Side-chain edits in a minibinder directed at an imm11 family protein

The target was an imm11 family protein from Hyphomicrobiales, possibly a single domain of it, with the sequence: MDLLTEDDEGIPRGYSDFPWYGSHVLILRSDAAEGLRDIMRPYGEFLPLKGGNGLELFNATTVLDALDEGRSEIIRFDDGDILNIEHYVFHQEVIGNSLIFKLPYRASNLYMQAGFIEQINGMGLYGIGFALVWSDEVHPVRKVIFPPRDQPYRKRQWWWR

The starting design was a 63-residue minibinder: MIFNFFPYDENGEPDPSEGFKDFTYEDLVELKEELKELAKEKPESDLTDSFFKTLDKIIEGKQ

Structure prediction before any mutation:
């Protein structure tokens, strides 16, 4: 008997609207992708996955040269491409209103502004956390943000339809 | 403010396998095969060897 197979909202443990792994790709359940499609579509493409799991991959195509390389702490490969970023400083004017973007290096992480997180929270989507990597404000108070869990996946599918 | 993202477990700890816990071994093998084909069609997607190594570990954990 497994008494902890579901949480208090009836969602199976391990359920996520974003069953992804790694920081540079985003894989979404189709219901989450449908809800986020209009806000994310300007920044990339949704690639449906056929395997019967109801998944889509978001392939970000917005690449912005937004890293302040003079003030960031960057570790590079021998060919000069970015290996890791130890400390981020961005050019906010280059980012503008883009909610989601990549930096111009191979396998760049996906980066996002608070407006995307607010959309996730407003939709009650589950399974994604966000870590602040940079702020243009002195002494930011924001930390890791977890969207609230307010509707089970099964109820949301029924409700949505 | 600029964020990146991560998967997390019920305790708030990063866990790349958390989102796939309700997937079967067969589901994940099928997903892997499809993602390999997608990587050929869309090299700009950055579905890297490291990505597939992590997916392989998740699949192994389902056995």
């Amino acid at each position: 008997m497994d008494l902890l197979t579901e949480d208090d909202e009836g969602i199976p443990r391990g359920y996520s609207d974003f069953p992804w792994y790694g920081s540079h790709v985003l894989i979404l359940r189709s219901d989450a992708a449908e809800g986020l499609r209009d806000i994310m579509r300007p920044y990339g493409e949704f690639l449906p996955l056929k395997g019967g799991n109801g998944l889509e991959l978001f392939n970000a195509t917005t690449v912005l040269d937004a890293l302040d390389e003079g003030r960031s702490e960057i570790i590079r490969f021998d060919d000069g491409d970015i290996l890791n970023i130890e400390h981020y400083v961005f050019h906010q004017e280059v980012i503008g209103n883009s909610l989601i973007f990549k930096l111009p290096y191979r396998a760049s992480n996906l980066y996002m502004q608070a407006g995307f997180i607010e959309q996730i929270n407003g939709m009650g989507l589950y399974g994604i956390g966000f870590a602040l990597v940079w702020s243009d404000e002195v002494h930011p108070v924001r930390k890791v943000i977890f969207p609230p869990r307010d509707q089970p996946y099964r109820k949301r599918q029924w409700w949505w339809r | 403010m600029i964020f990146n993202f991560f998967p997390y477990d019920e305790n708030g700890e990063p866990d790349p396998s958390e989102g796939f816990k309700d997937f079967t071994y067969e589901d994940l093998v099928e997903l892997k095969e499809e993602l390999k084909e997608l990587a050929k069609e869309k090299p700009e997607s950055d579905l890297t060897d490291s990505f597939f190594k992590t997916l392989d570990k998740i699949i192994e954990g389902k056995q």

All structures and binding effects described here were inferred by computation, and none was observed experimentally.

In the starting model, the binder's N-terminal strand paired with the target strand spanning G129 to W134, and its side chains lay among hydrophobic target residues including F90, I95, F101, M112 and F130. The binder's loops and two helices covered a second surface, running from target P19, W20 and Y21 to L47, L49 and L57. Each variant was compared with the baseline, the best design up to that point.

With T54S/L55N, the binder was predicted to grip the target worse, and the variant was dropped. In the second helix, binder T54 had rested against target Y21, whereas serine made no steady contact. Position 55 had no lasting target contact with either residue. The pose also shifted, so losing threonine's methyl group and placing a polar residue in the helix could each have contributed.

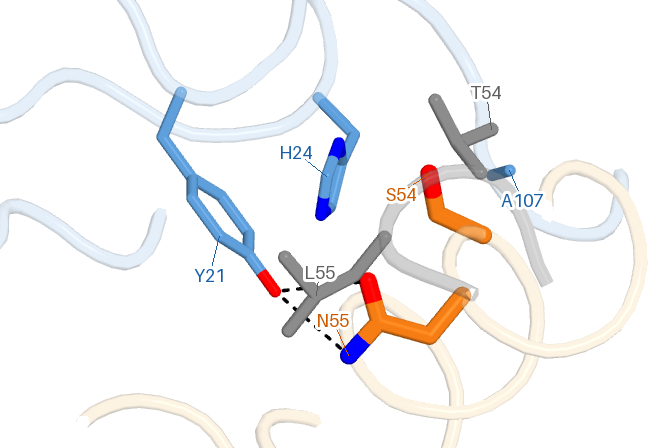
T54S/L55N near target Y21, H24 and A107, with the old binder laid onto the new pose, old side chains in gray, new ones in orange and target residues in blue. Throughout, dashed lines are the polar contacts of just the one model drawn; a bond that most other predictions lack is treated as absent in the text.

Once D22N was made, the modelled grip was about as tight as the baseline's, and the edit was not kept. Binder D22, in a loop, had formed a salt bridge with target R29, while the neutral asparagine only grazed target P12 to Y15. The charge pair therefore seemed dispensable.

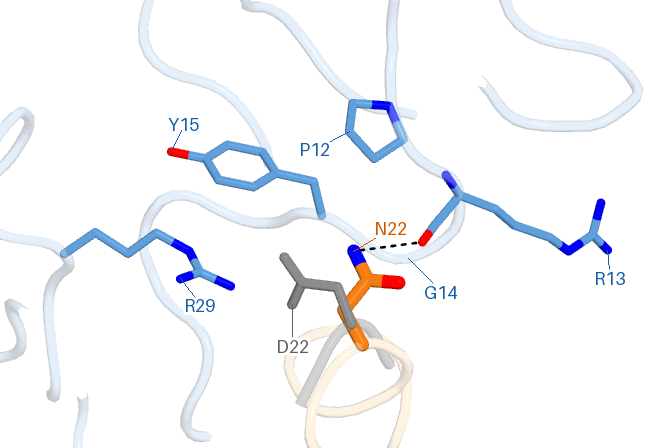
D22N with target P12, R13, G14, Y15 and R29.

Y8P yielded a binder expected to hold the target more firmly, and it became the baseline. The tyrosine, just beyond the binder's strand, had lain against target G127, I128, G129 and F146. Proline had no steady contact in this model, although binder F6 gained contacts with target K143 and I145. Proline restricts the backbone, and it may have steadied the end of the strand or left F6 room to settle.

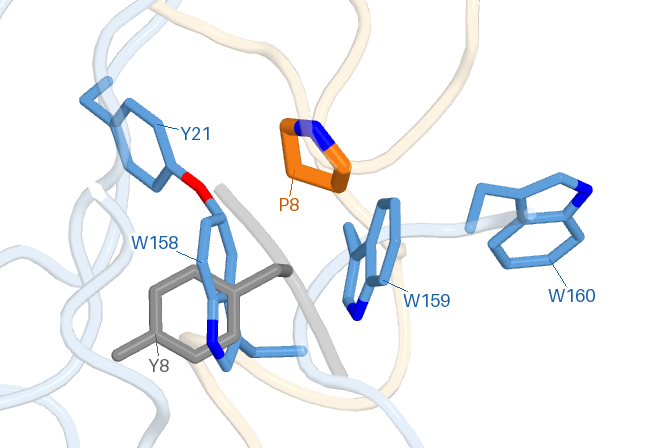
Y8P with target Y21, W158, W159 and W160, the old binder laid onto the new pose.

The S45V variant was judged better in predicted binding and was carried forward. In the loop between the binder's helices, serine had only brushed target H24, L57 and N59. Valine sat against N59, and binder L47 regained contact with target L57 while losing V25. A small, branched nonpolar group probably seated this loop better, even though nearby hydrogen bonds were lost.

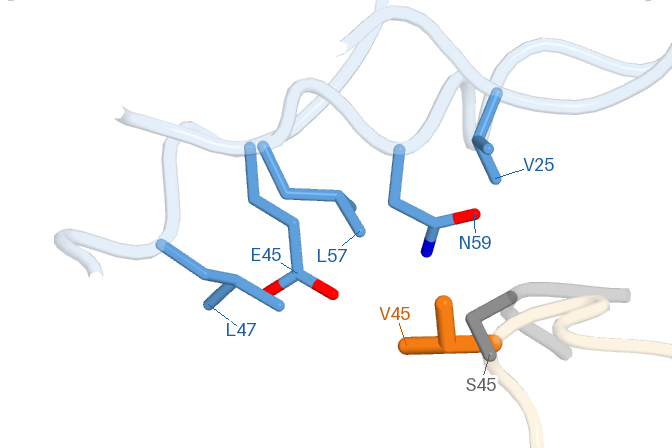
S45V with target V25, E45, L47, L57 and N59.

I2P probably left the binder holding on just as tightly, by the computed comparison, and was not adopted. Binder I2 had occupied a hydrophobic pocket formed by target F90, I95, F101, V133 and W134. Proline kept those contacts but lost target Y111 and Q113 and, having no amide hydrogen, the backbone hydrogen bond to W134. New hydrogen bonds from binder M1 to target Q92 and Q113 may have compensated.

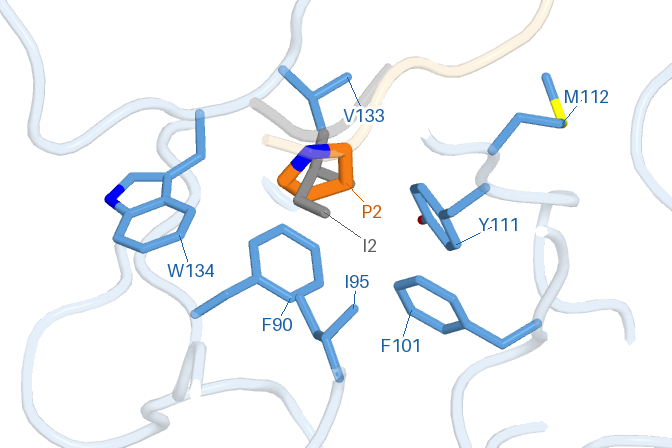
I2P with target F90, I95, F101, Y111, M112, V133 and W134.

With F3L/L35A, the predicted grip weakened, and both edits were discarded. Leucine at strand position 3 kept the backbone bond to target M112 and still met I117 and F130, but exchanged side-chain contacts with M112 and A114 for Q113 and F146. In the first helix, alanine lost the contact that binder L35 had made with target L49. Both edits removed hydrophobic bulk, and their effects could not be separated.

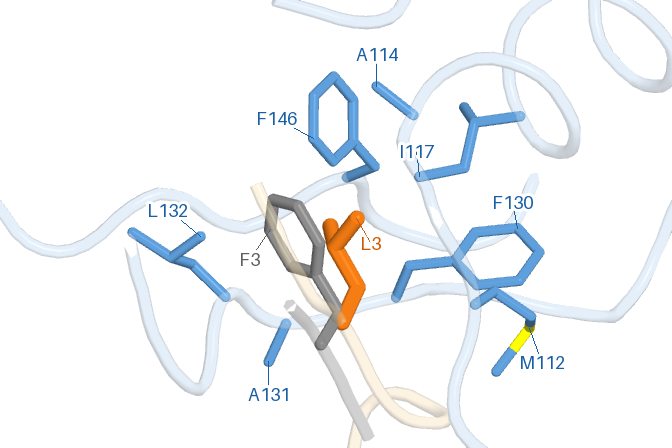
F3L with target M112, A114, I117, F130, A131, L132 and F146.

Once D22G was made, the binder was expected to grip more loosely, so the baseline stood. Glycine lost the salt bridge to target R29 and made no steady contact. Asparagine had given up the same bridge without a penalty, so the likelier cause was a more flexible loop or the absence of any side chain.

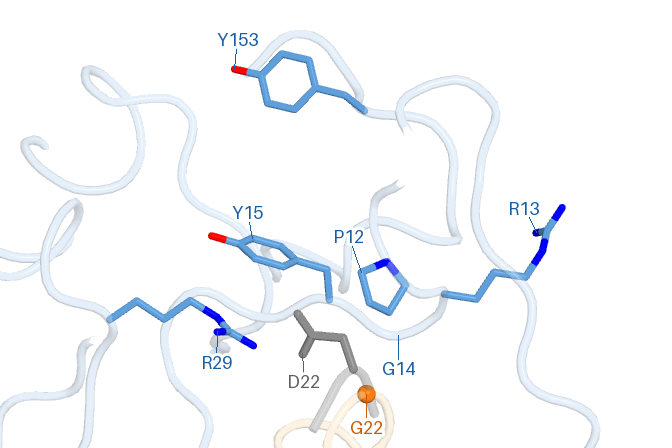
D22G with target P12, R13, G14, Y15, R29 and Y153.

F5A/E34D yielded a firmer modelled grip and became the baseline. Alanine in the binder's strand kept the phenylalanine's contacts with target M112, I128 and F130, gave up Y21, G22, L26 and L110, and gained W20. Binder P7 also reached target W20. In the first helix, the shorter aspartate stayed against target L49 and K50 and kept a hydrogen bond to the G51 backbone, losing the one to K50. Removing the ring may have let the strand fit more comfortably, but neither edit was tested alone.

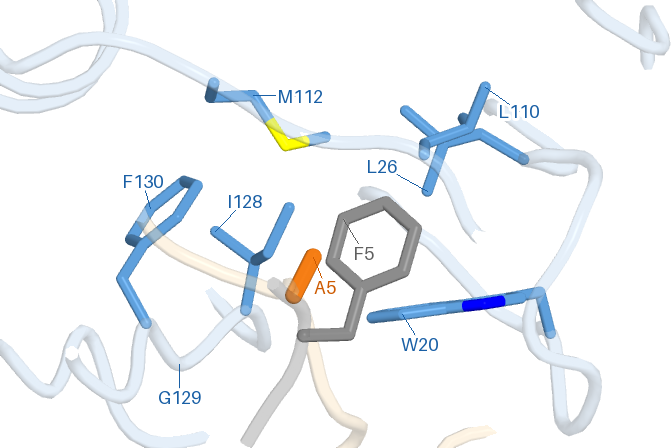
F5A with target W20, L26, L110, M112, I128, G129 and F130.

The I2Q variant was judged worse in computed binding and was set aside. Glutamine preserved both backbone bonds and added a hydrogen bond to target Q92, but its side chain no longer lay against target Y111, Q113, V133 or W134. A polar amide was probably a poor occupant of this pocket, which had accepted nonpolar proline.

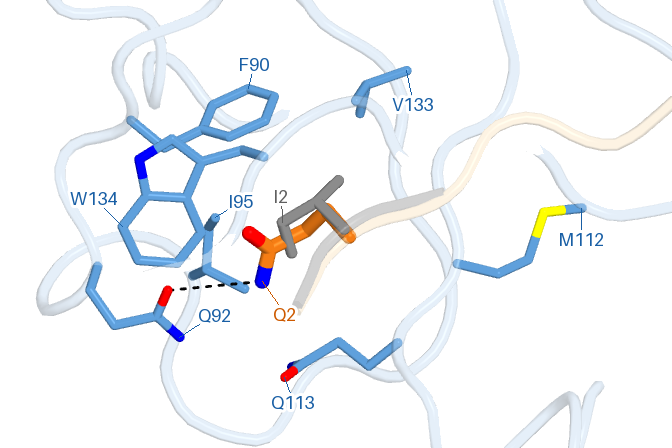
I2Q with target F90, Q92, I95, M112, Q113, V133 and W134.

I2P, repeated on the newer baseline, again left predicted binding about as tight and was not retained. Proline once more filled the pocket at target F90, I95 and F101 while giving up the backbone bond to W134. Alongside the glutamine result, this suggested that nonpolar character mattered more here than that bond.

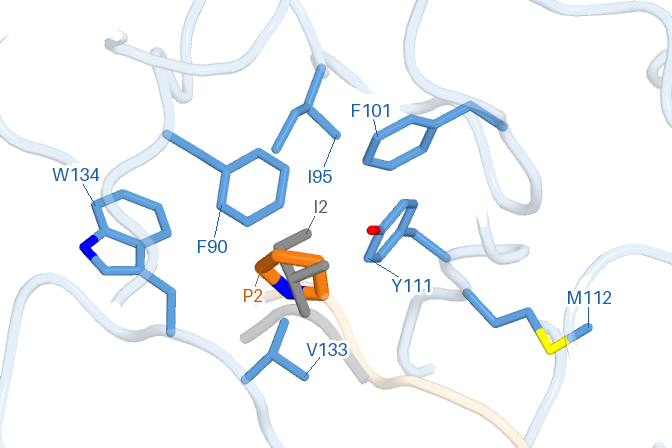
I2P with target F90, I95, F101, Y111, M112, V133 and W134.

With P7A, the binder was predicted to grip about the same, and proline stayed. Alanine at this loop position kept contact with target W20 but lost Y21. Neither that contact nor the rigid ring appeared essential.

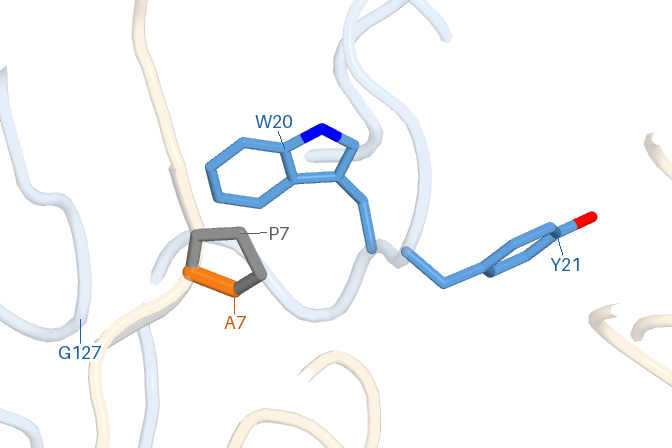
P7A with target W20, Y21 and G127.

Once E44D was made, the expected grip matched the baseline's, which remained in place. Binder E44, in the loop between the helices, had sat close to the like charge of target E45, whereas aspartate only skimmed target N59. Shortening the acid brought no evident gain, so any repulsion was probably minor.

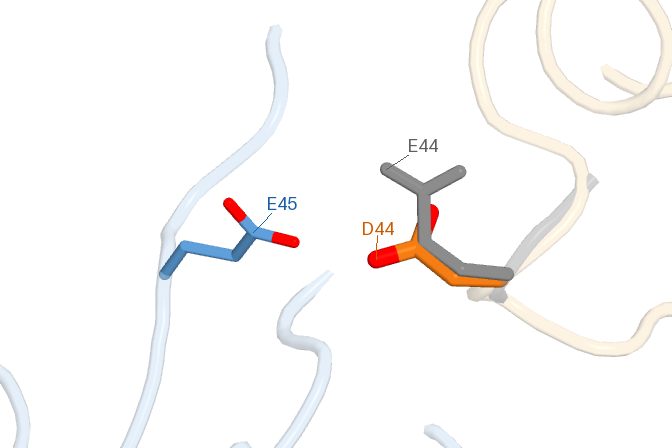
E44D with target E45.

F20L yielded a binder modelled to hold on just as firmly, and it was not taken forward. Leucine in this binder loop kept the contacts with target P19 and Y21 and lost W20. A nonpolar side chain seemed sufficient without an aromatic ring.

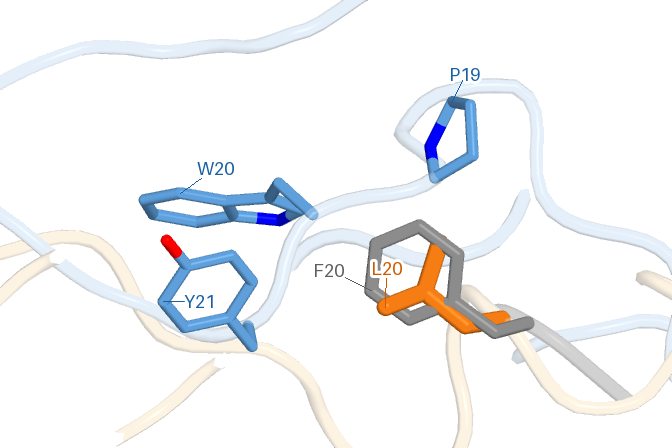
F20L with target P19, W20 and Y21.

The A5S variant was judged worse in predicted binding, and alanine was retained. Serine formed a hydrogen bond to the backbone of target G22 but lost contact with W20 and M112, and binder F51 and L55 lost interactions with target Y21. The new bond probably did not repay the cost of placing a hydroxyl in largely hydrophobic surroundings.

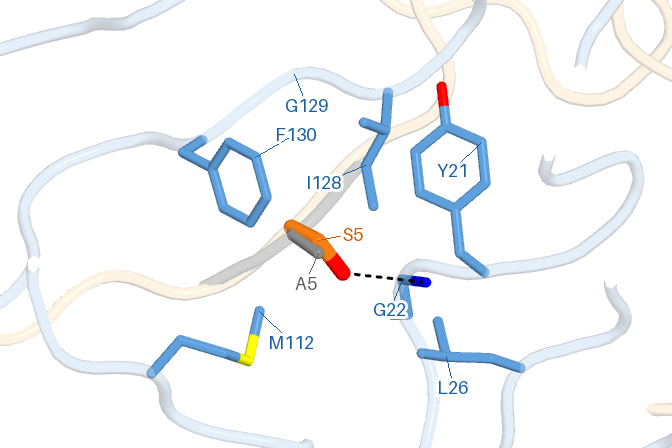
A5S with target Y21, G22, L26, M112, I128, G129 and F130.

I2P/N4K probably left binding as tight as before, according to the prediction, and was not adopted. Proline behaved as it had alone. Lysine at strand position 4 lost asparagine's hydrogen bond to the target L110 backbone and reached N109, while keeping contact with Y111 and V133 and the backbone bond to A131. Since I2P alone had been neutral, lysine appeared to be tolerated, at least in its company.

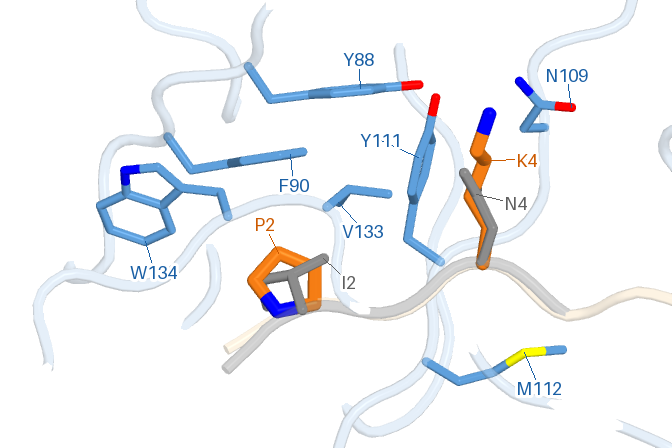
I2P/N4K with target Y88, F90, N109, Y111, M112, V133 and W134.

With V45H, the predicted grip was far worse, and valine was kept. Histidine added hydrogen bonds to target E45 and N59 and pressed against target E45 and L47, where valine had met only N59. Farther away, binder A5 and P7 lost target W20, and binder F20 lost target Y21. The larger polar ring may have disturbed the seating of the whole binder, which its added contacts did not offset.

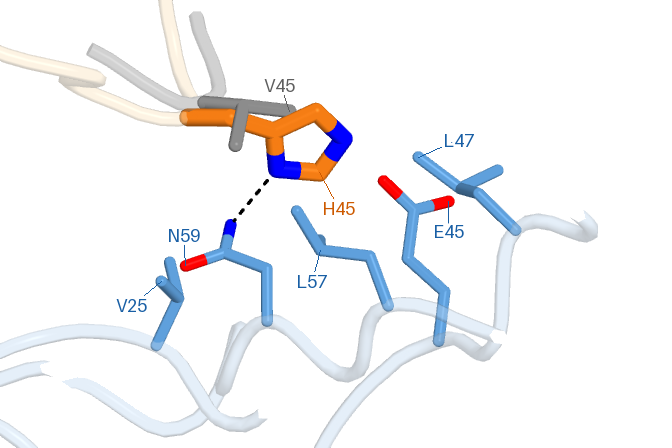
V45H with target V25, E45, L47, L57 and N59.

The best design carried F5A/Y8P/E34D/S45V. Its interface was modelled with confidence, and its predicted binding was far better than that of the starting design. Its sequence was: MIFNAFPPDENGEPDPSEGFKDFTYEDLVELKEDLKELAKEKPEVDLTDSFFKTLDKIIEGKQ

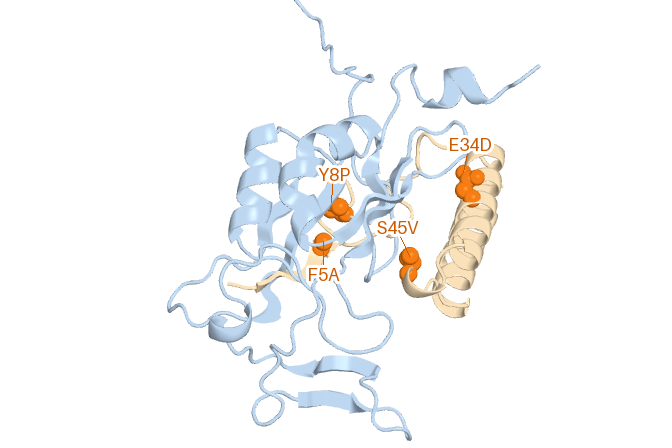
The final complex, with the target in pale blue, the binder in pale orange and side chains that differ from the start as orange spheres.

Overall, the predictions favored a binder strand paired with target G129 to W134 and carrying nonpolar side chains suited to each site. Binder position 2 needed a nonpolar residue, isoleucine or proline, for the pocket at target F90, I95 and F101. Alanine was preferred to serine at position 5, and proline to tyrosine at position 8. F6 lay along target G129 to A131 but was never varied. F3, near target I117 and F130, and L35, against target L49, were best kept, although they were only tested together, as were T54 and L55 beside target Y21. D34, next to target K50, was supported only jointly with A5.

On the second surface, the predictions favored compact valine at binder position 45, against target N59, while positions 7, 20, 22 and 44 accepted modest substitutions. The edits to avoid were glycine at position 22, polar side chains at positions 2 and 5, and above all histidine at position 45. At those last three positions, a new hydrogen bond came with weaker predicted binding, suggesting that this target rewarded a close nonpolar fit more than added polar contacts.